# Mutations at the interface between a minibinder and a DUF2922 family protein

A loop phenylalanine, lying between a strand and a helix, marked the site studied on the target, a DUF2922 family protein from Bacillales. The starting design was a 92-residue minibinder.

Target sequence: MNLKKLELKFLNEENRTVTLTLDEPVEPADPALINSVMDTILLENCFTTSGGDLVAKKEARIVERNVFDVEI

Starting binder sequence: GPPVRVVTVRASDDPEAVRRRLAEARAADDVLVEVRLEGLAQPLRVPFPRRRAGAEPPRPPGHLYLKGPAFSAEELARRILRLDRARDELVR

Predicted structure:
């Protein structure tokens, strides 16, 4: 089962991490494209949180969840 | 606390339908609009301000919202569509 997700992590005005998660990202990851999309998100300035608006990029990562059934 | 009404809007809907639904939610004065984009693991939420003082939906830490009061329904719809295009570049 393919469970890969792309996590786009930002900082808000209170310096807390806010994550926007995308399912089934294009692979291989294109860092320039990811960086550009994150910049666009900040420039649009349409998001807010309990700790204020998004103010900075923090990191991007691809995560994968693997599930192995245990027979009982 | 005050009731919260969630109205789901898909960005793949007709753009005019999205604008209309957002305008209706704003007029309702007590609505939290949930916007769902294909391939986005979490809904986006658009709170609209209440006319009563202190009547505000809860905002748990870590949740992401759109700034409903800062934009007209048309501007908000345009920004949702831009976000959808950006999302589309990153997902399969």
């Amino acid at each position: 089962m393919n469970l890969k997700k792309l996590e786009l992590k930002f900082l808000n005005e209170e310096n807390r991490t806010v994550t926007l998660t995308l399912d089934e990202p294009v692979e291989p990851a294109d860092p320039a494209l990811i960086n550009s999309v994150m910049d666009t998100i900040l420039l649009e300035n349409c998001f807010t949180t309990s700790g204020g608006d998004l103010v900075a990029k923090k990191e991007a990562r691809i995560v994968e969840r693997n599930v192995f059934d245990v027979e009982i | 606390g005050p009731p919260v009404r969630v109205v789901t809007v898909r960005a793949s809907d007709d753009p005019e339908a999205v604008r209309r639904r957002l305008a209706e939610a704003r007029a309702a004065d007590d609505v939290l609009v949930e916007v769902r984009l294909e391939g986005l693991a979490q809904p986006l939420r658009v709170p609209f301000p209440r006319r009563r003082a202190g009547a505000e939906p809860p905002r748990p830490p870590g949740h992401l919202y759109l700034k409903g009061p800062a934009f007209s329904a048309e501007e908000l719809a345009r920004r949702i569509l831009r976000l959808d295009r950006a999302r589309d570049e990153l997902v399969r």

All structures and changes in binding were computed, and none was checked by experiment.

In the starting model, binder residues 64–67 formed a strand beside the target loop carrying that phenylalanine, Phe47. Binder loop 39–42 followed the target strand around Thr21. The binder's second helix ran from target Glu44 to a hydrophobic patch around target Leu22 and Val37.

## Round 1

Gly39→Ala, Ala41→Ser and Arg79→Val together lowered predicted affinity sharply. Positions 39 and 41 had made backbone hydrogen bonds to target Asp23 and Thr21, and Arg79 a salt bridge to target Glu44. The mutant could not be placed reliably, so the lost charge pair was only a possible cause.

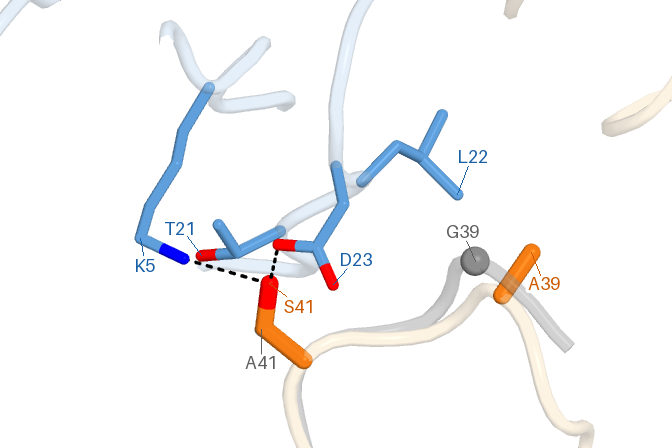
Ala41→Ser and Gly39→Ala near target Thr21 and Asp23, with old side chains gray, new ones orange and target residues blue. Only one of the repeated predictions is pictured each time, with dashes for its possible hydrogen bonds; some don't hold up in repeat predictions, and the text doesn't count them.

## Round 2

Lys67→Ala, Leu83→Pro and Asp84→Ala were disfavored by the calculation. Lys67 had paired with target Asp53 and Leu83 had rested on target Phe47, while Asp84 had no stable partner. No dependable complex emerged, but alanine cannot form a salt bridge, and proline may have distorted the helix.

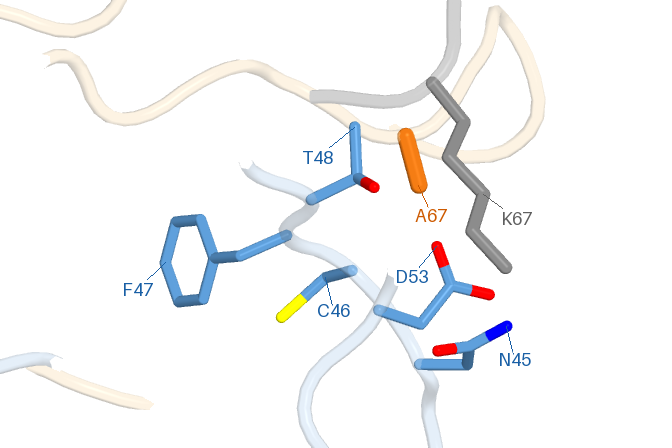
Lys67→Ala beside target Asn45, Phe47 and Asp53.

## Round 3

Arg59→Glu, Phe71→Leu and Ala86→Trp made binding much less likely, by the model. Arg59 had been peripheral, Phe71 had touched target Cys46, and Ala86 had sat against target Val37. Tryptophan may have crowded that helix contact, although the mutant's placement was uncertain.

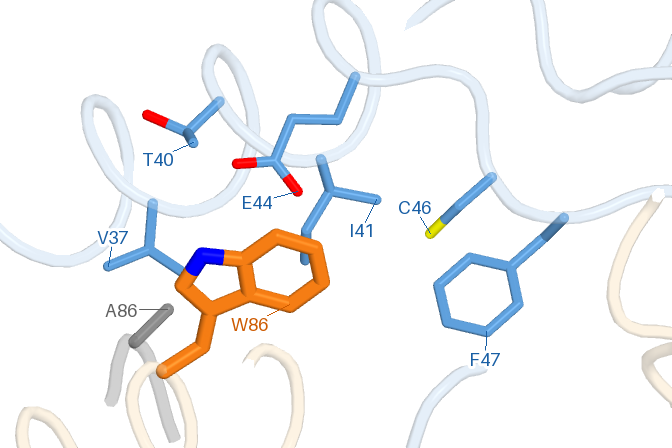
Ala86→Trp near target Val37, Thr40 and Ile41.

## Round 4

With Gln42→Glu, Arg87→Leu and Glu89→Ala, predicted affinity rose greatly over the starting design. Arg87 had only grazed target Leu22, whereas leucine settled against target Leu20 and Leu22. Ala89 still met target Leu33, and Glu42 lost the glutamine's hydrogen bonds to the target strand. Binder Leu64 also reached target Val18 and Leu20.

Replacing a charge with a nonpolar side chain beside two leucines plausibly helped, though no mutation was tested alone. This design became the current lead.

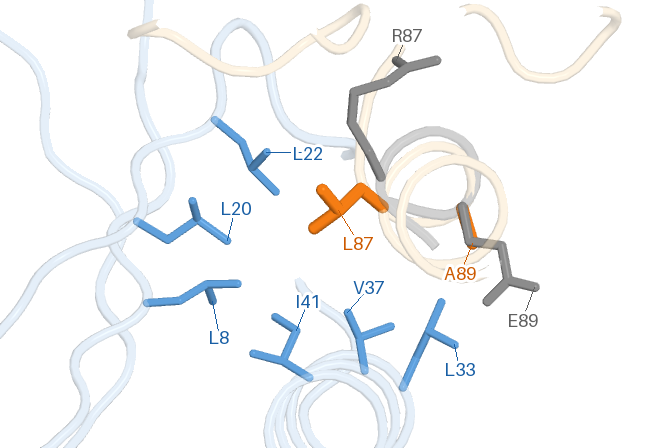
Arg87→Leu and Glu89→Ala near target Leu20, Leu22 and Leu33.

## Round 5

Pro69→Gly, Ile80→Val and Asp84→Thr were predicted to improve binding and were carried forward. None touched the target steadily, before or after. Binder Glu42 gained hydrogen bonds to target Thr21 and contact with target Leu20, while binder Gly39 and Leu64 lost contacts. The benefit was presumably indirect.

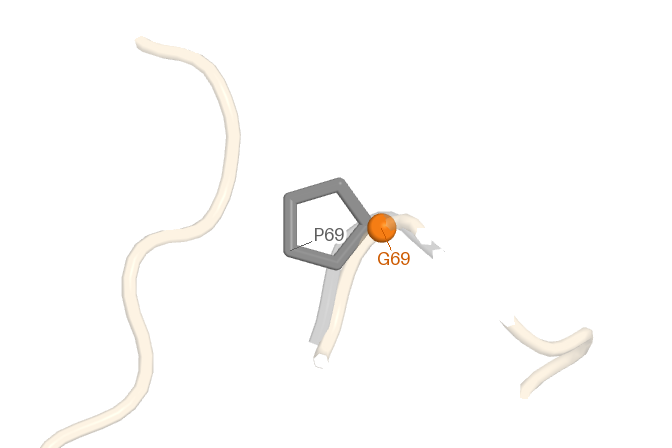
Pro69→Gly, with no target residue near enough to show.

## Round 6

Phe71→Asn, Leu83→Arg and Val91→Phe were strongly disfavored by the calculation. In the current lead, Leu83 nestled among target Thr40, Ile41, Glu44, Cys46 and Phe47. Arginine formed a salt bridge to that glutamate but surrendered most of the packing, probably a poor exchange. Positions 71 and 91 also let go of target Cys46 and Leu22, respectively.

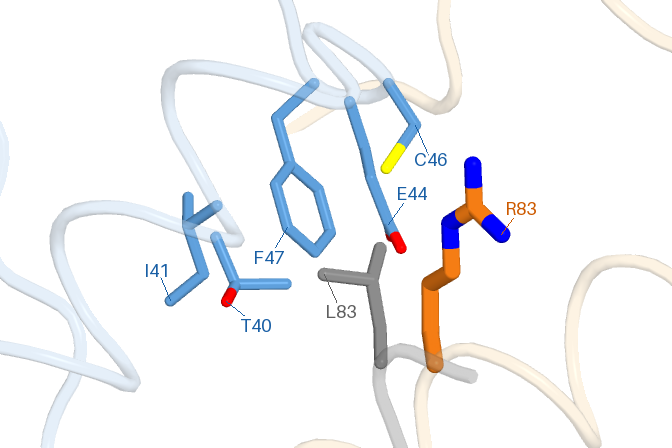
Leu83→Arg among target Ile41, Glu44 and Phe47.

## Round 7

After His63→Ser, Ala86→Leu and Leu90→Phe, predicted affinity fell steeply. Position 63 stayed marginal, Leu86 added target Thr40, and Phe90 kept the leucine's partners. Binder Glu42 lost its hydrogen bonds to target Thr21. The bulkier helix face may have shifted the binder.

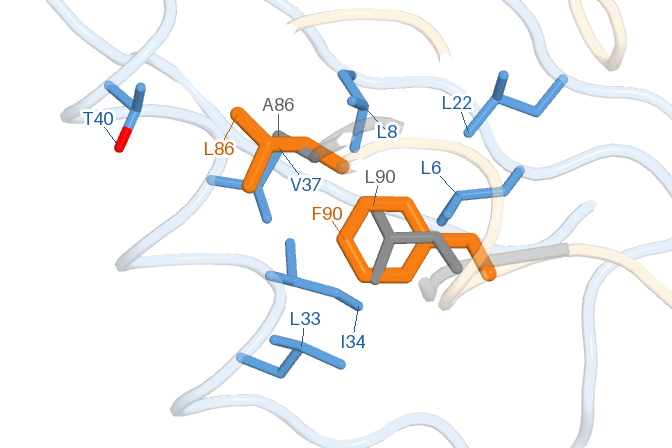
Leu90→Phe and Ala86→Leu near target Leu22, Val37 and Thr40.

## Round 8

Glu42→Ser, Tyr65→Trp and Lys67→Pro were predicted to impair binding severely. Ser42 disengaged from the target strand, while Trp65 retained the backbone bond to target Thr48. Pro67 lost hydrogen bonds to target Asn45 and Cys46 and the salt bridge to target Asp53. Having neither a backbone NH nor a charge, proline probably suited this strand poorly.

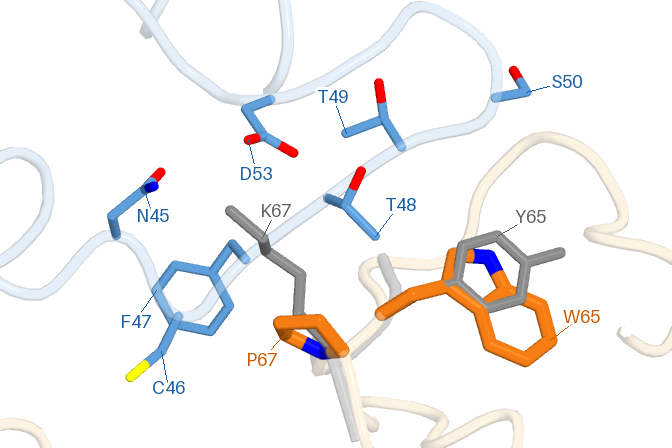
Lys67→Pro and Tyr65→Trp beside target Cys46, Thr48 and Asp53.

## Round 9

Leu64→Trp, Arg79→Met, Arg82→Tyr and Arg92→Gln caused a large fall in predicted affinity. Trp64 reached further, including to target Phe10, and Gln92 added a hydrogen bond to target Pro25. However, positions 79 and 82 lost their salt bridges to target Glu44, which may have outweighed the broader packing.

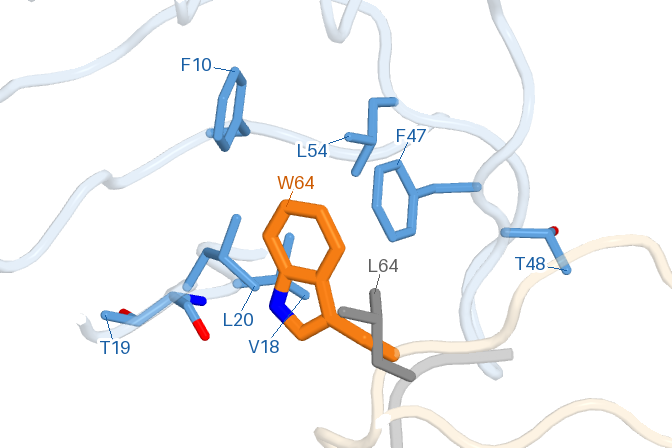
Leu64→Trp among target Phe10, Leu20 and Phe47.

## Round 10

The variant with Glu42→His, Leu66→Glu, Leu90→Phe and Val91→Ala was far less likely to bind, by the model. Leu66 had covered target Cys46 and Phe47, a nonpolar surface probably ill suited to a carboxylate, and Glu66 lost that packing. His42 and Ala91 made only glancing contacts, while Phe90 kept the leucine's neighbors.

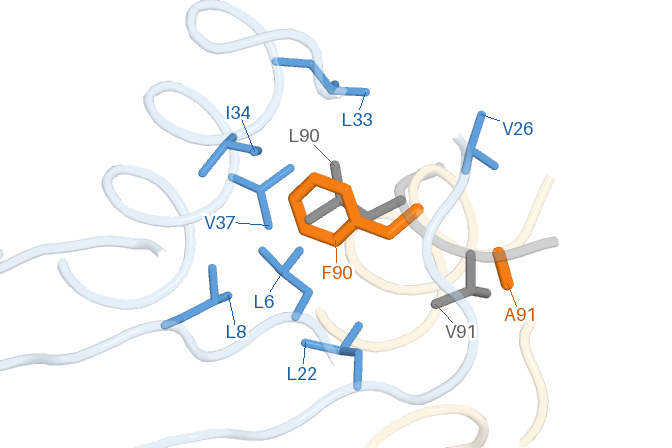
Leu90→Phe and Val91→Ala near target Leu22, Val26 and Ile34.

## Round 11

Ala41→Asp, Tyr65→Trp and Lys67→Arg reduced predicted affinity. Asp41 gained a salt bridge to target Lys5 but lay near target Asp23, where repulsion may have offset it. Trp65 reached target Ser50. Arg67 still paired with target Asp53 but lost the hydrogen bond to the side chain of target Asn45.

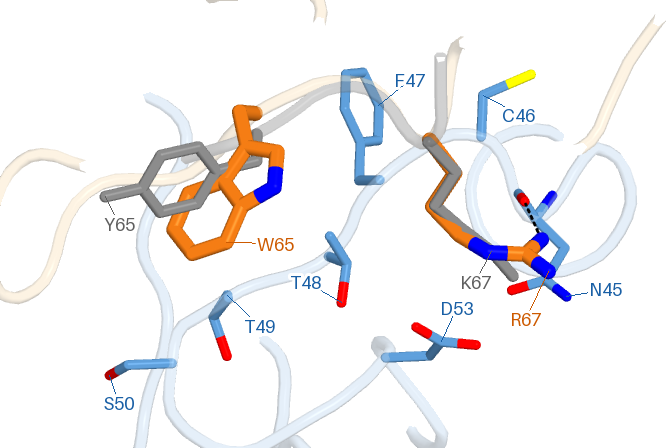
Lys67→Arg and Tyr65→Trp beside target Asn45, Ser50 and Asp53.

## Round 12

Val7→Leu, Tyr65→Trp, Lys67→Pro and Leu83→Pro were heavily disfavored by the calculation. Position 7 lay outside the interface, and Trp65 stayed on target Thr48. Pro67 made no lasting contact, and Pro83 lost target Thr40, Ile41 and Glu44. The prolines probably disturbed both the strand and the helix.

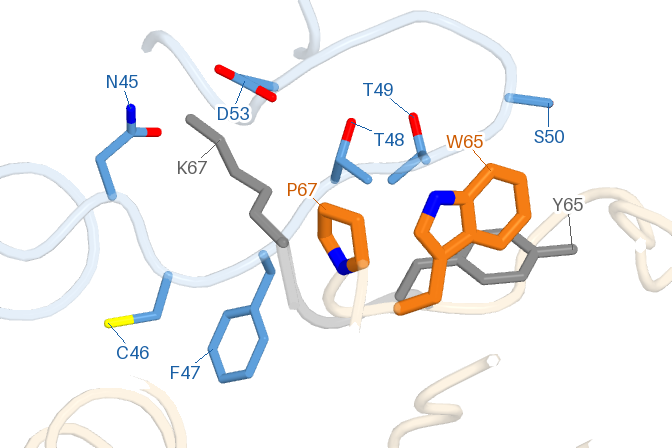
Lys67→Pro and Tyr65→Trp near target Asn45, Cys46 and Thr48.

## Round 13

With Glu42→Trp, Phe71→Met and Arg92→Val, predicted affinity dropped markedly. Trp42 lost target Leu20 and Thr21, and Met71 lost target Cys46, although Val92 preserved the backbone bond to target Glu24. Binder Arg79 also lost its salt bridge, suggesting a disturbance beyond the mutated sites.

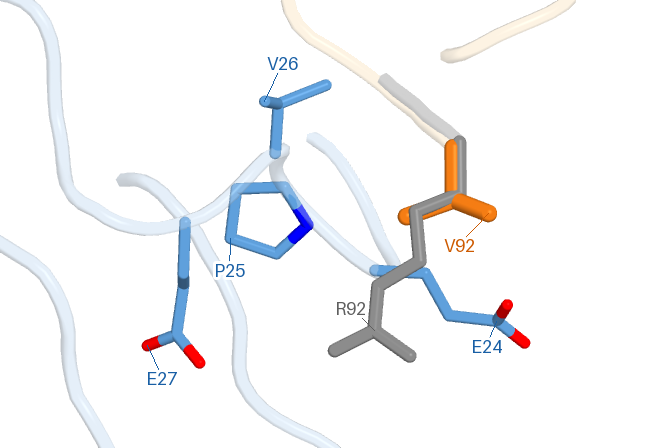
Arg92→Val beside target Glu24, Pro25 and Val26.

## Round 14

Glu42→Ser, Leu66→Phe and Val91→Lys were predicted to impair binding. Phe66 maintained contact with target Cys46 and Phe47. Ser42, perhaps too short, made no bonds to target Thr21, and the charged Lys91 gave up the valine's nonpolar contact with target Leu22.

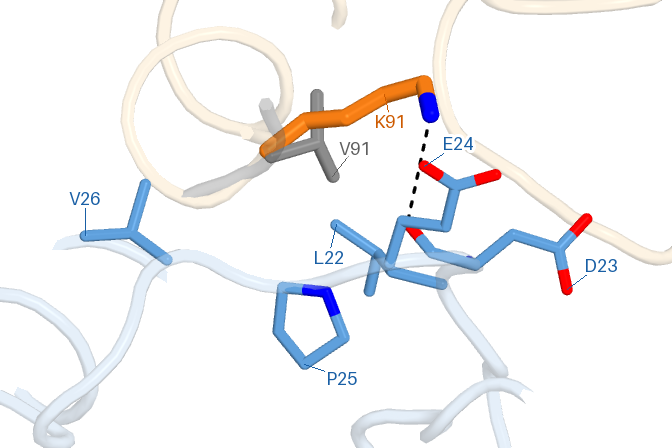
Val91→Lys near target Leu22, Asp23 and Glu24.

## Round 15

Leu44→Lys, Arg79→Gly and Leu83→Tyr left the design much less likely to bind, by the model. Lys44 left target Phe47, Gly79 lost the bonds to target Glu44, and Tyr83 retained only target Ile41 and Phe47. Both charge pairing and helix fit probably suffered.

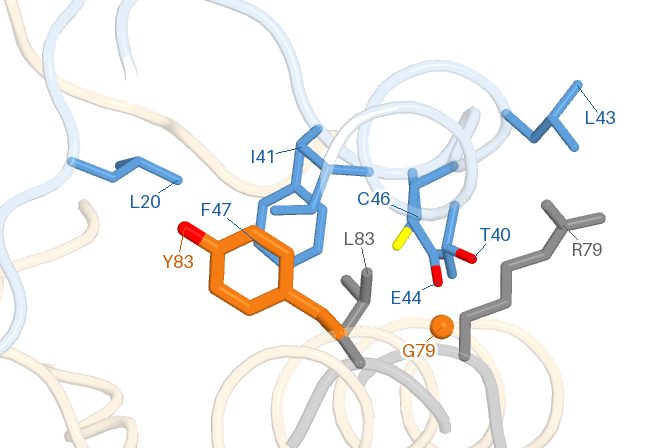
Leu83→Tyr and Arg79→Gly near target Ile41, Glu44 and Phe47.

## Round 16

Gly39→Val, Gly62→Gln and Leu87→Phe lowered predicted affinity. Positions 39 and 62 still made little or no contact. Phe87 added target Val37 and Ile41, but binder Glu42 lost its bonds to target Thr21. The larger ring may have altered how the binder sat.

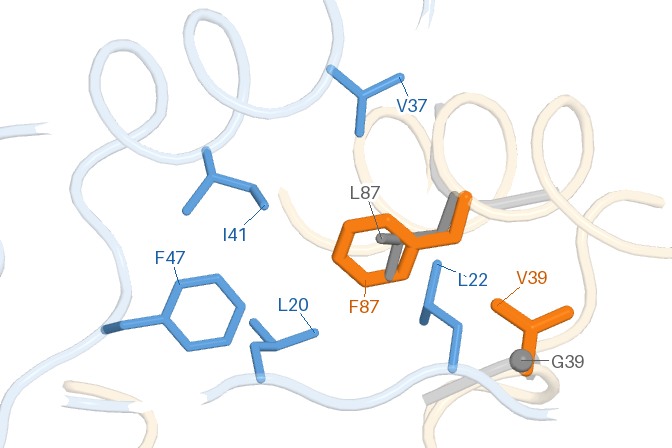
Leu87→Phe and Gly39→Val near target Leu22, Val37 and Ile41.

## Round 17

Leu44→Ala, Arg45→Tyr, Pro47→Leu and Phe48→Tyr were favored by the calculation, and this design became the current lead. Binder Ala44 largely withdrew from target Phe47, binder Leu47 brushed target Thr48, and neither tyrosine engaged the target. Binder Lys67 and Phe71 gained packing against target Asn45. The mutated residues' own contacts did not explain the gain.

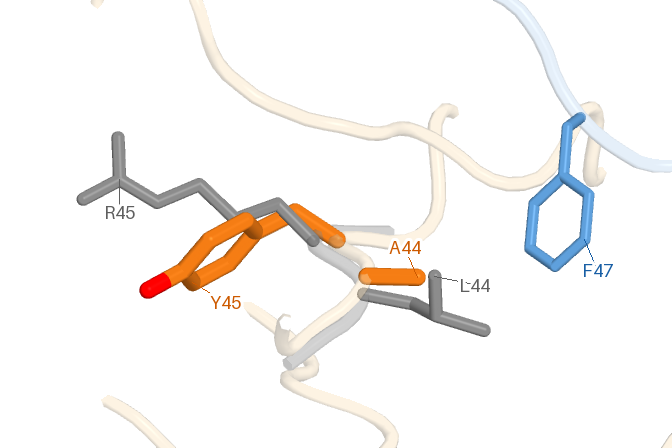
Leu44→Ala and Arg45→Tyr near target Phe47.

## Round 18

Pro61→Asn, Tyr65→Ser and Leu83→Trp were predicted to impair binding greatly. Position 61 remained uninvolved. Ser65 kept its backbone bond but lost the ring's packing against target Thr48 and Thr49. Trp83 exchanged target Thr40 and Glu44 for target Leu20, possibly displacing binder Leu40 and Glu42, which both lost that contact.

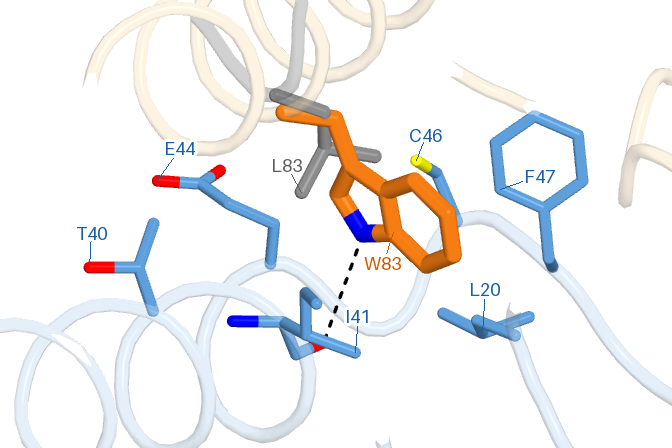
Leu83→Trp among target Leu20, Ile41 and Phe47.

## Round 19

Leu64→Ala, Tyr65→Trp and Val91→Ile made binding less likely, by the model. Ala64 lost packing against target Leu20 and Phe47, and binder Glu42 lost its bonds to target Thr21. Trp65 added target Ser50 and Ile91 stayed on target Leu22, apparently without compensating.

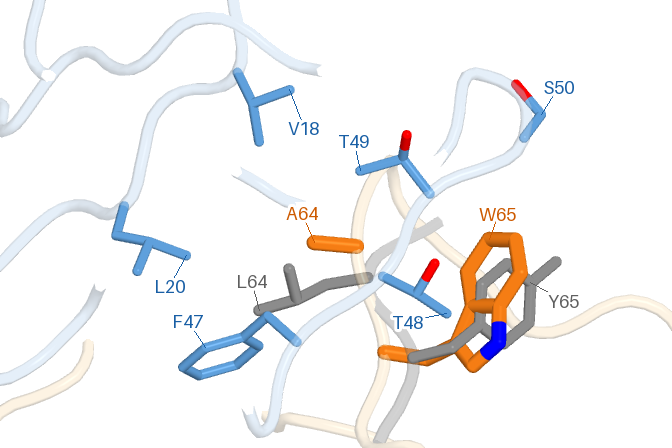
Tyr65→Trp and Leu64→Ala near target Leu20, Phe47 and Ser50.

## The final design

The round 17 design was the best overall, with predicted affinity far above that of the start and a confidently modelled interface. It combined the mutations of rounds 4, 5 and 17.

Final binder sequence: GPPVRVVTVRASDDPEAVRRRLAEARAADDVLVEVRLEGLAEPAYVLYPRRRAGAEPPRPPGHLYLKGGAFSAEELARRVLRLTRALDALVR

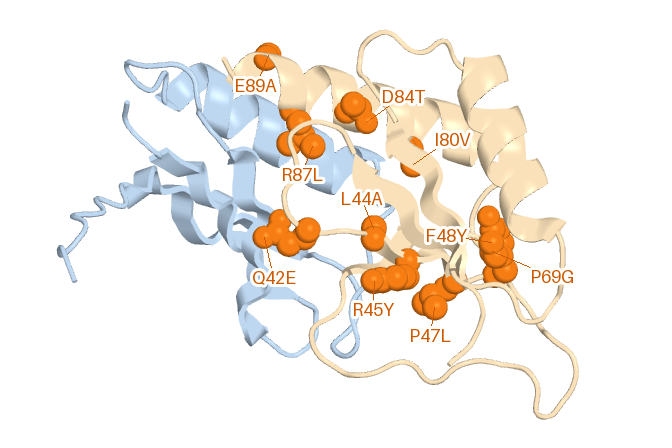
The final complex, with the target pale blue, the binder pale orange and side chains changed from the start as orange spheres.

## What the predictions favored

The predictions favored medium-sized nonpolar side chains over the target's hydrophobic surface. Binder Leu64, Leu66 and Leu83 surrounded target Phe47, while binder Leu87, Leu90 and Val91 covered target Leu22. A small binder residue, Ala86, faced target Val37, and the rings of binder Tyr65 and Phe71 lay against the target loop.

The favored polar contacts joined binder Lys67 to target Asn45 and Asp53, binder Arg79 and Arg82 to target Glu44, and binder Glu42 to target Thr21. Backbone hydrogen bonds from binder positions 41, 65, 67, 90 and 92 completed the interface.

Because mutations came in groups, individual effects remained inferences. The pattern argued against proline at binder positions 67 or 83, charge at 66, 83 or 91, removal of the arginines at 79 and 82, and aromatic bulk at 83, 86, 87 or 90. Larger side chains often added contacts in designs whose predicted affinity nevertheless fell.